# Binding the Long Helix of a Polyketide Cyclase

What are we trying to hold? The target is a polyketide cyclase from Rhizobiaceae, and the stretch shown may be one domain of a longer protein. Enzymes of this type help fold and close polyketide chains into rings.

Target sequence: MSKSYVAVYTATLAASPERIWSVVRDFAALASWNPIAHESRLLADGERELVTTDGTTVRELLISSDDGARHLTYQMVTFPIPVSEQTNQIQVRPGVSADEASIRFEASFVPVNGVDSEVVMGINLSAFAAASRGLADYLGVALVRASL

The binder is a minibinder of 82 residues, and this is the reference we begin from.

Starting binder sequence: MKRWIIFLLEALTAEQKERLKEAVKRLQEKLPPGSKIYLTPFNAVVVEGGASDEDLEEVVRELAEALGLDVEEFRKRVMIRR

The predicted pose of the binder on its target:
Amino acid sequence: MSKSYVAVYTATLAASPERIWSVVRDFAALASWNPIAHESRLLADGERELVTTDGTTVRELLISSDDGARHLTYQMVTFPIPVSEQTNQIQVRPGVSADEASIRFEASFVPVNGVDSEVVMGINLSAFAAASRGLADYLGVALVRASL
Amino acid sequence: MKRWIIFLLEALTAEQKERLKEAVKRLQEKLPPGSKIYLTPFNAVVVEGGASDEDLEEVVRELAEALGLDVEEFRKRVMIRR
Repeated sequence: MSKSYVAVYTATLAASPERIWSVVRDFAALASWNPIAHESRLLADGERELVTTDGTTVRELLISSDDGARHLTYQMVTFPIPVSEQTNQIQVRPGVSADEASIRFEASFVPVNGVDSEVVMGINLSAFAAASRGLADYLGVALVRASL
Repeated sequence: MKRWIIFLLEALTAEQKERLKEAVKRLQEKLPPGSKIYLTPFNAVVVEGGASDEDLEEVVRELAEALGLDVEEFRKRVMIRR
């Protein structure tokens, strides 16, 4: 019986929710801000292709994107980590002021049989930590706080 | 071959990353021949090869020092797995 797990990482940036969303909503432009990839591009049918900094080609499918909610969902098509399924969500929400907002990264995953779920958990959480720093740096704003 | 992965759960600044890189270089010189240590794009430090559990403790101590943390605080901010 396969078990699924959830990794959540939330970062608060000194940027408006609109500014953050304008960057992360561009599914093709991942490599501009996320240090996991040095190349990314849009494919047909809602997929993106990215090349990780270690040279691995990865494909992901955009499932939904809602500008009003500042929320998107995508899933792995190829599996660069030991999972049989992974669906990710990004949610941007207003912070305590107009120039502050949070970004919540979520991964729902099923480890490949025999794989320690905590290894996959660590991979996702550390990648989200790096992504949060990359986003703050790209926007030129402070990363105010982060939590898991 | 034995491998340890130290997942860094902190959104590290560029300065902190540079200090970690320097610590990794020093650790590479201290580890037994055949051992490798490196910082990944996924915000993790990997130790592989012939490193012992005692070598891992030295790795943890040096990485913590690089971030200005004692070992107990560092361990709260990472995940260590095989």

Where does it sit? Mostly along a target helix running from Glu118 past Arg133. Acidic Asp116 and Glu118 lie at one end, greasy residues such as Val119, Ile123 and Leu125 follow, and Arg133 lies further along. The binder's Phe7, Leu9 and Met79 cover greasy ground, its Ala11 meets Arg133, and its Arg81 pairs with Glu118.

Nothing here was measured in a laboratory: the structures and the binding outcomes are all computed.

## E10Q and F42Y

Is it true that E10Q together with F42Y would leave binding to the target unaffected? No, binding is predicted to drop. Both positions are in loops. Glu10 only brushes the target's Tyr9 and Ala129, and Gln10 does the same without the charge. Tyr42 keeps Phe42's packing on Ile36 and its backbone hydrogen bond to Ser126, and adds Ile123. The contacts don't explain the drop, and we can't say which change causes it.

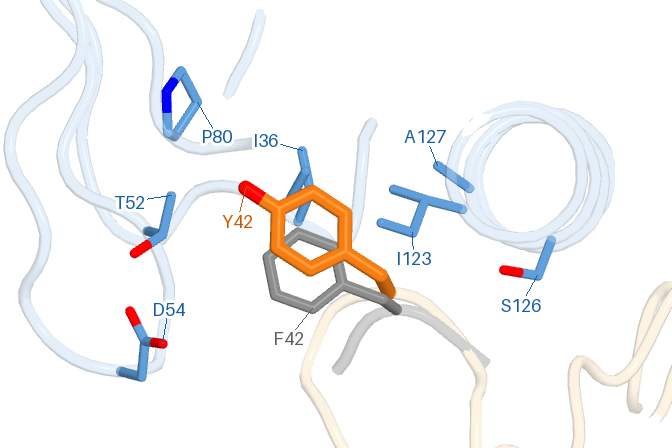
F42Y in close-up, with the old side chain gray, the new one orange and target residues including Ile36, Ile123 and Ser126 blue. The close-ups each come from a single predicted structure, whose polar contacts are dashed; the text counts only contacts that most of the models share.

## L8K and A11D

Good or bad for binding: L8K with A11D? Bad, and by a large margin in the prediction. Leu8, on the first strand, lightly touches the target's Ser126 and Ala129. Ala11, in the loop after it, packs on Arg133 and gives it a backbone hydrogen bond. With both changed, the model can no longer place the binder with confidence. Asp might seem a natural partner for Arg133, but it is bulkier than Ala, and perhaps room is short. The pair leaves the blame shared.

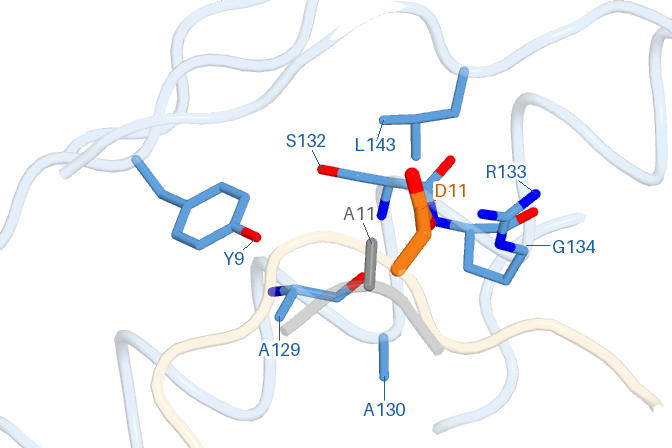
A11D laid onto the earlier design's pose, near target residues Tyr9, Ala129 and Arg133.

## F42W

Would swapping the reference for the F42W variant improve our hit against the target? No, it's predicted to be a lateral change. Trp42 keeps the packing on Ile36 and the backbone hydrogen bond to Ser126, and reaches Ile123 and Ala127 as well. Both side chains are large and aromatic, which probably lets one stand in for the other. The extra contacts buy nothing visible, so Phe42 stays.

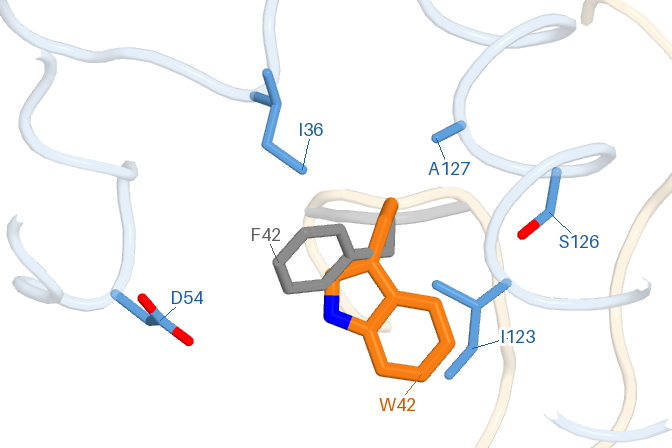
F42W beside target residues Ile36, Ile123, Ser126 and Ala127.

## L8F and L9I

Is it true that L8F plus L9I would leave binding unaffected? No, predicted binding drops severely. Leu9 is a busy loop residue: its backbone hydrogen-bonds to the target's Tyr9, and its side chain packs on Leu125 and Leu148. Leu8 beside it makes only light contact. After the two changes no dependable pose remains. Both new residues are still greasy, so losing greasiness isn't the reason; shape may matter here, but neither change is tested alone.

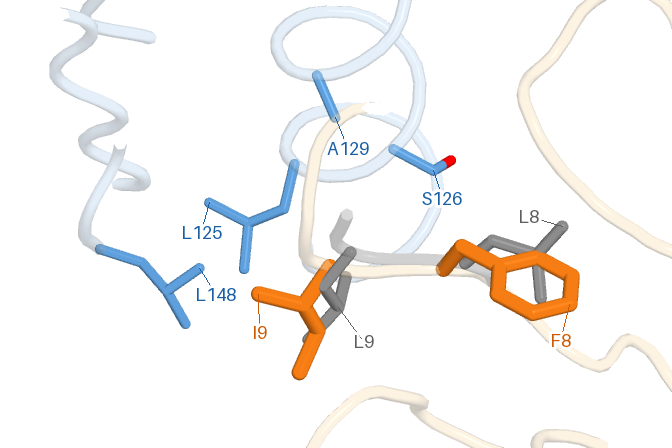
L8F and L9I laid onto the earlier design's pose, near target residues Leu125, Ser126, Ala129 and Leu148.

## A11L

Good or bad for binding: A11L? Bad, again by a wide margin in the model. Here the change stands alone. Ala11's packing on Arg133 and its backbone hydrogen bond to that residue can't be counted on any more, because the binder's placement becomes uncertain. Leu is much larger than Ala, so crowding is a reasonable inference.

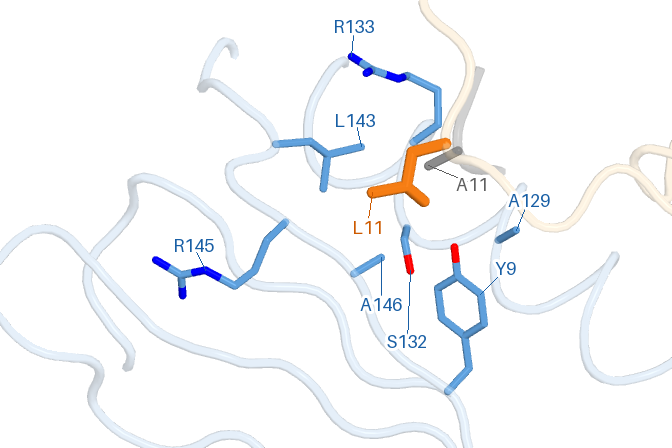
A11L in close-up, with target residues Tyr9, Ala129, Arg133 and Leu143.

## N43Q

Would swapping the reference for the N43Q variant improve our hit? Yes, a large improvement, according to the prediction. Asn43 sits on the third strand and packs on the target's Ser126 and Ala130. Gln43 packs on the same two residues, while the binder's Leu9 now also packs on Ser126. Gln keeps the polar amide and is one carbon longer, which may fill this spot better, though such modest differences don't fully account for so big a gain. N43Q is carried forward into the new reference.

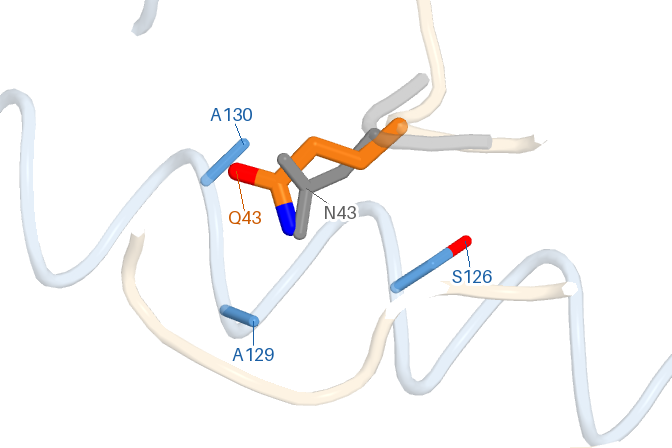
N43Q beside target residues Ser126, Ala129 and Ala130.

## I5L and R81H

Is it true that I5L and R81H would leave binding unaffected? No, binding is expected to drop. Leu5, on the first strand, packs on the target's Val119, where Ile5 merely grazes it. On the fourth strand, Arg81 gives up its salt bridge with Glu118, and His81 takes a hydrogen bond to Asp116 and packing on Asp116 and Val119. Phe7 also loses Ser126. Histidine is usually less positively charged than arginine, a likely handicap beside two acids, but the changes came together.

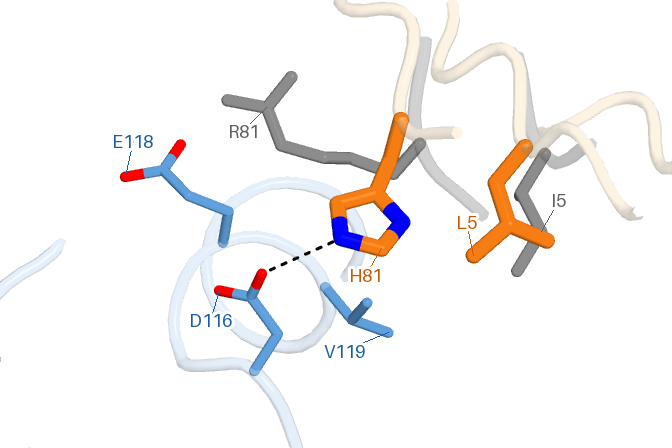
I5L and R81H near target residues Asp116, Glu118 and Val119.

## L12D and R81Y

Good or bad for binding: L12D with R81Y? Bad, and the predicted loss is large. In the loop, position 12 lightly touches the target's Arg133 before and after. Tyr81 trades the salt bridge with Glu118 for a hydrogen bond to Asp116, and packs on Asp116, Glu118 and Val119. Phe42 gains the target's Ile81, while Met79 loses Met121. Giving up arginine's positive charge next to acids may hurt, but L12D could be responsible too.

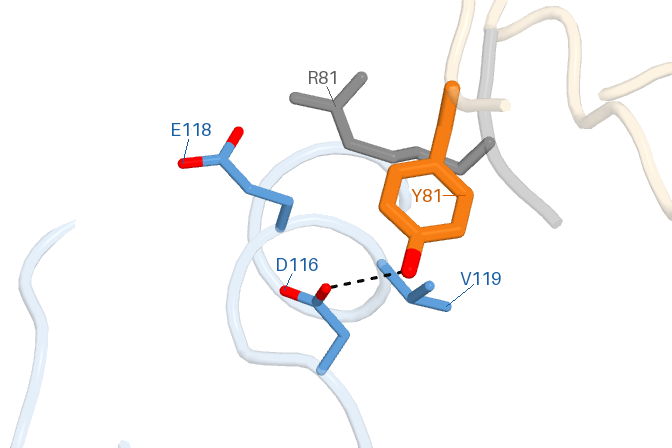
R81Y in close-up, with target residues Asp116, Glu118 and Val119.

## F7P and L9Y

Would swapping the reference for the F7P and L9Y variant improve our hit? No, a severe setback in the prediction. Phe7, on the first strand, packs on the target's Val119, Gly122, Ile123 and Ser126; Leu9 packs on Leu125, Ser126 and Leu148 besides its backbone bond to Tyr9. The changed binder has no reliable pose. Proline fits poorly within a strand and lacks Phe's aromatic bulk, a plausible cause, though L9Y is never separated from it.

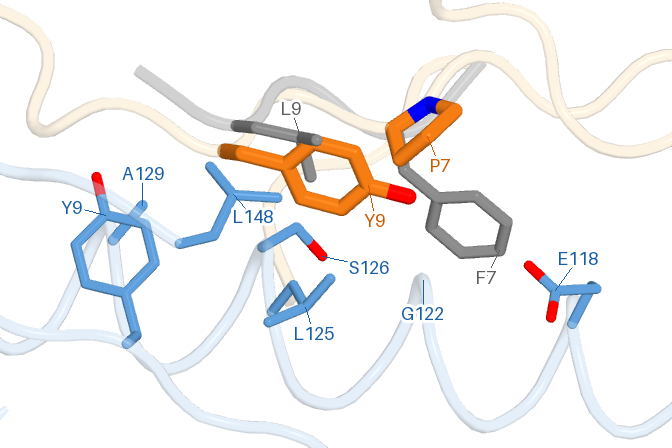
F7P and L9Y laid onto the earlier design's pose, near target residues Gly122, Leu125, Ser126 and Leu148.

## F7A and R81Y

Is it true that F7A with R81Y would leave binding unaffected? No, computed binding falls steeply. Ala7 is far too small to cover what Phe7 covers, and Tyr81 lacks the charge that Arg81 offers Glu118. Either loss could matter, and the model no longer settles on a trustworthy pose. The reference keeps both original residues.

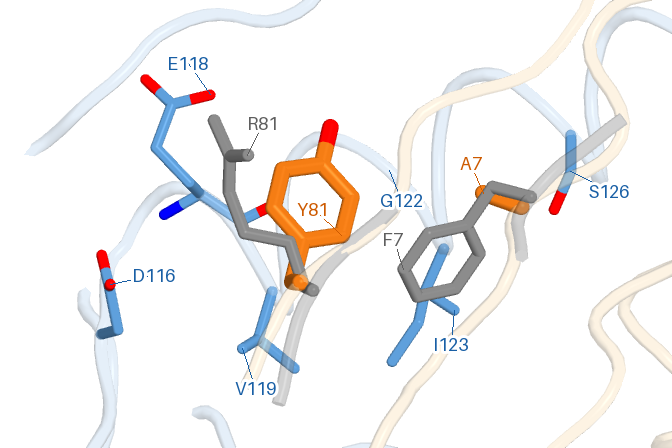
F7A and R81Y near target residues Glu118, Val119, Gly122 and Ile123.

## I5N

Good or bad for binding: I5N? Neither good nor bad, by prediction. Ile5 and Asn5 both just graze the target's Val119. Elsewhere Phe42 gains Ile81 and Phe7 loses Ser126. With so little contact at position 5, swapping a greasy side chain for a polar one probably costs little.

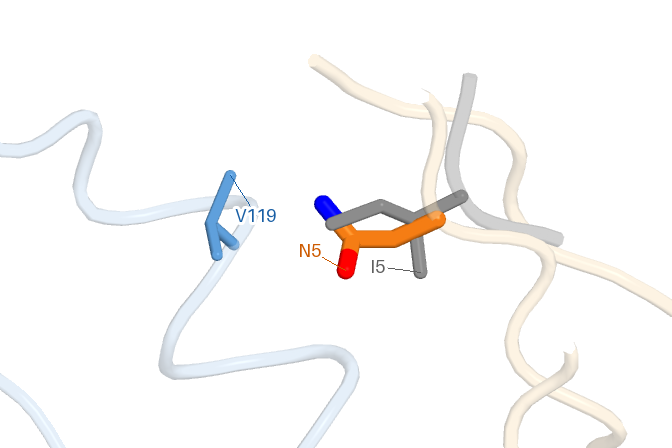
I5N beside the target's Val119.

## A11Q

Would swapping the reference for the A11Q variant improve our hit? No, a large predicted setback. Gln11 is polar and uncharged, yet it fares no better than the earlier changes here, and the binder's pose is again in doubt. Asp, Leu and Gln share one thing: all are bigger than Ala. Size remains the simplest inference.

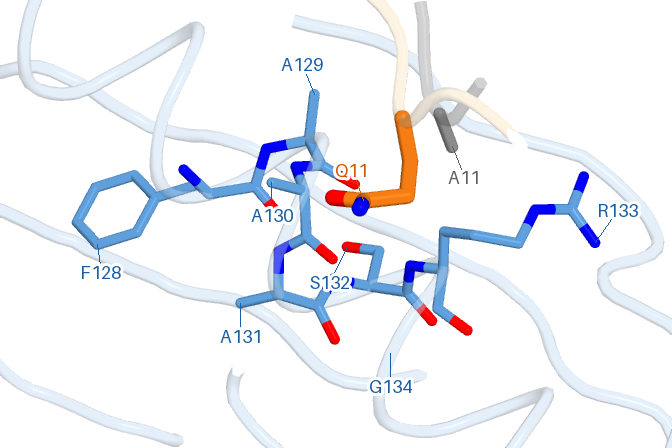
A11Q laid onto the earlier design's pose, near target residues Ala129, Ala130 and Arg133.

## P41A

Is it true that P41A would leave binding unaffected? No, binding is predicted to drop. Pro41 sits in a loop and packs on the target's Asp54. The smaller Ala41 loses that and only grazes Thr53, while Leu9 lets go of Leu148. Less side chain means less surface covered, which likely explains at least part of the loss.

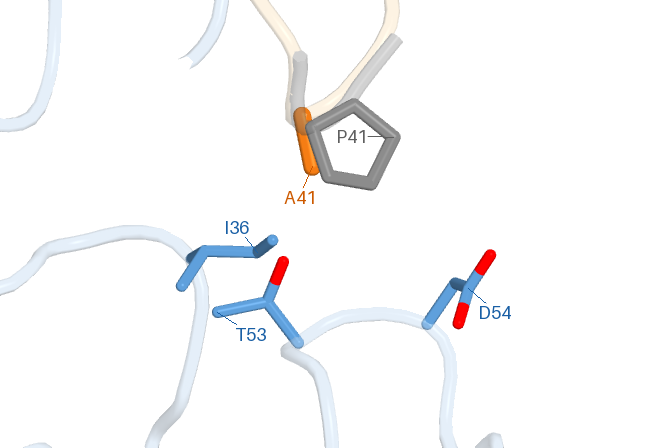
P41A beside target residues Ile36, Thr53 and Asp54.

## L9M and A11V

Good or bad for binding: L9M together with A11V? Bad, with a large predicted loss. Met9 is as greasy as Leu9 but more flexible; Val11 is only modestly bigger than Ala11. The binder again has no secure placement. Val11 fits the idea that position 11 is short of room, but L9M may contribute.

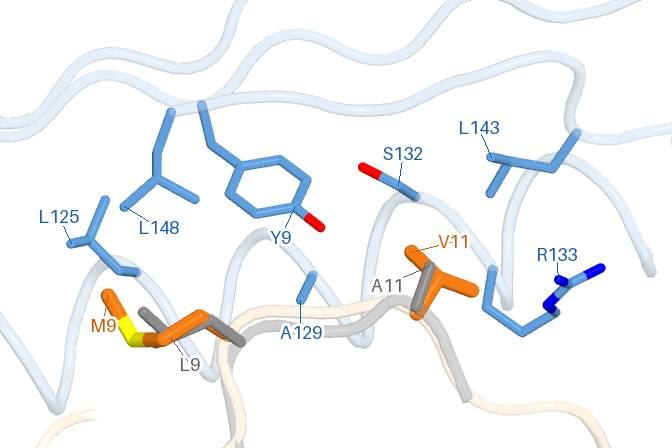
L9M and A11V laid onto the earlier design's pose, near target residues Tyr9, Leu125, Arg133 and Leu148.

## A14S and K17R

Would swapping the reference for the A14S and K17R variant improve our hit? Yes, a plain improvement is predicted. Both positions lie on the binder's first helix, and neither original residue touches the target steadily. Ser14 still doesn't; Arg17 makes light contact with Arg133 and Asp137. Its positive charge may suit Asp137. Ala11 loses its packing on Arg133 but keeps the backbone hydrogen bond. The credit can't be divided, so both changes enter the new reference.

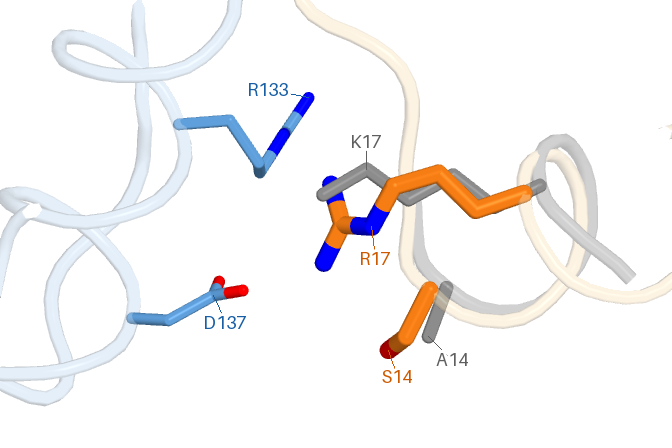
A14S and K17R near target residues Arg133 and Asp137.

## R82E

Is it true that R82E would leave binding unaffected? Yes, essentially unaffected, the model suggests. Arg82, at the binder's very end, only skims the target's Asp116 and Val119, and Glu82 has no steady contact at all. Even a reversed charge seems to matter little where the touch was so slight.

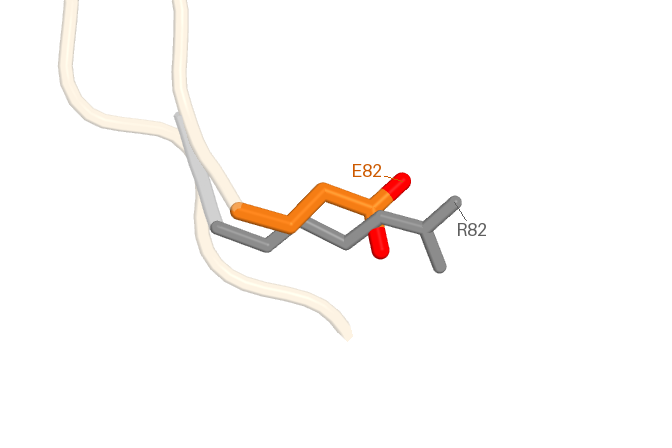
R82E in close-up, with no target residue near enough to be drawn.

## I5N and Y38V

Good or bad for binding: I5N with Y38V? Neither, by prediction. Asn5 still grazes Val119, and position 38, on the second strand, has no steady target contact with either residue. Phe42 gains a backbone-to-backbone hydrogen bond with the target's Ala127, while Leu9 loses Ser126. The reference stands.

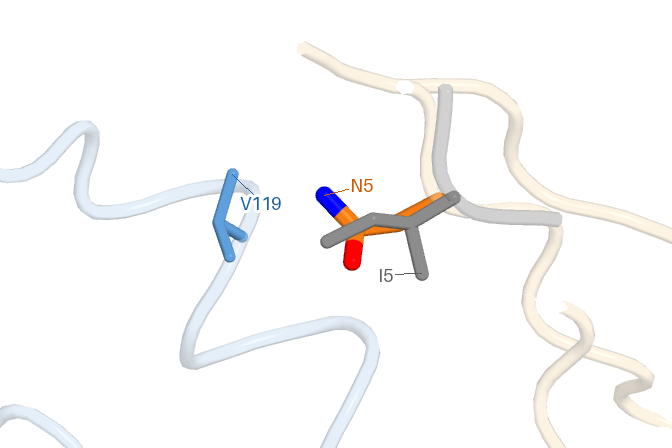
I5N, from the variant that also carries Y38V, beside the target's Val119.

## The design that remains

So which design leads? The one carrying N43Q, A14S and K17R, predicted to bind far better than the starting binder.

Final binder sequence: MKRWIIFLLEALTSEQRERLKEAVKRLQEKLPPGSKIYLTPFQAVVVEGGASDEDLEEVVRELAEALGLDVEEFRKRVMIRR

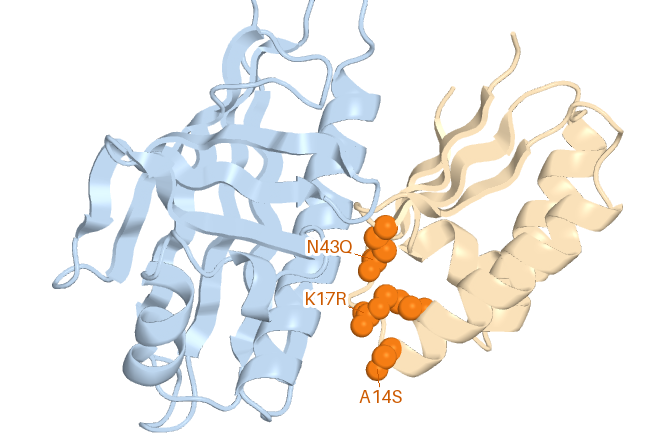
The whole final complex, with the target pale blue, the binder pale orange and the side chains that differ from the start as orange spheres.

## What this target wants from a binder

What do the predictions favor? Along the middle of the target helix, greasy cover: Phe7 over Val119, Gly122 and Ile123, and Leu9 toward Leu125 and Leu148. Every variant that changes either one does far worse, but always with a second change, so their importance is likely rather than proven. Met79 packs nearby on Glu118 and Gly122 and was never changed.

At position 11, keep alanine. Asp, Leu, Gln and Val all come out far worse, two of them as single changes, so avoid bulk beside Arg133. At position 43, prefer Gln to Asn, a polar side chain with a little more reach toward Ser126 and Ala130. Keep Pro41 against Asp54, and a large aromatic at position 42, where Trp matches Phe; Tyr was tried only alongside E10Q.

Near Asp116 and Glu118, a positive charge looks sensible. Arg81 forms a salt bridge there, and variants with His or Tyr do worse, though never as single changes. Arg17, near Asp137, arrives with a gain it shares with A14S.

Where is there freedom? Positions 5 and 82 tolerate the polar or charged swaps tried, probably because they hardly touch the target. Spend changes there cautiously, and leave the crowded loop around Ala11 alone.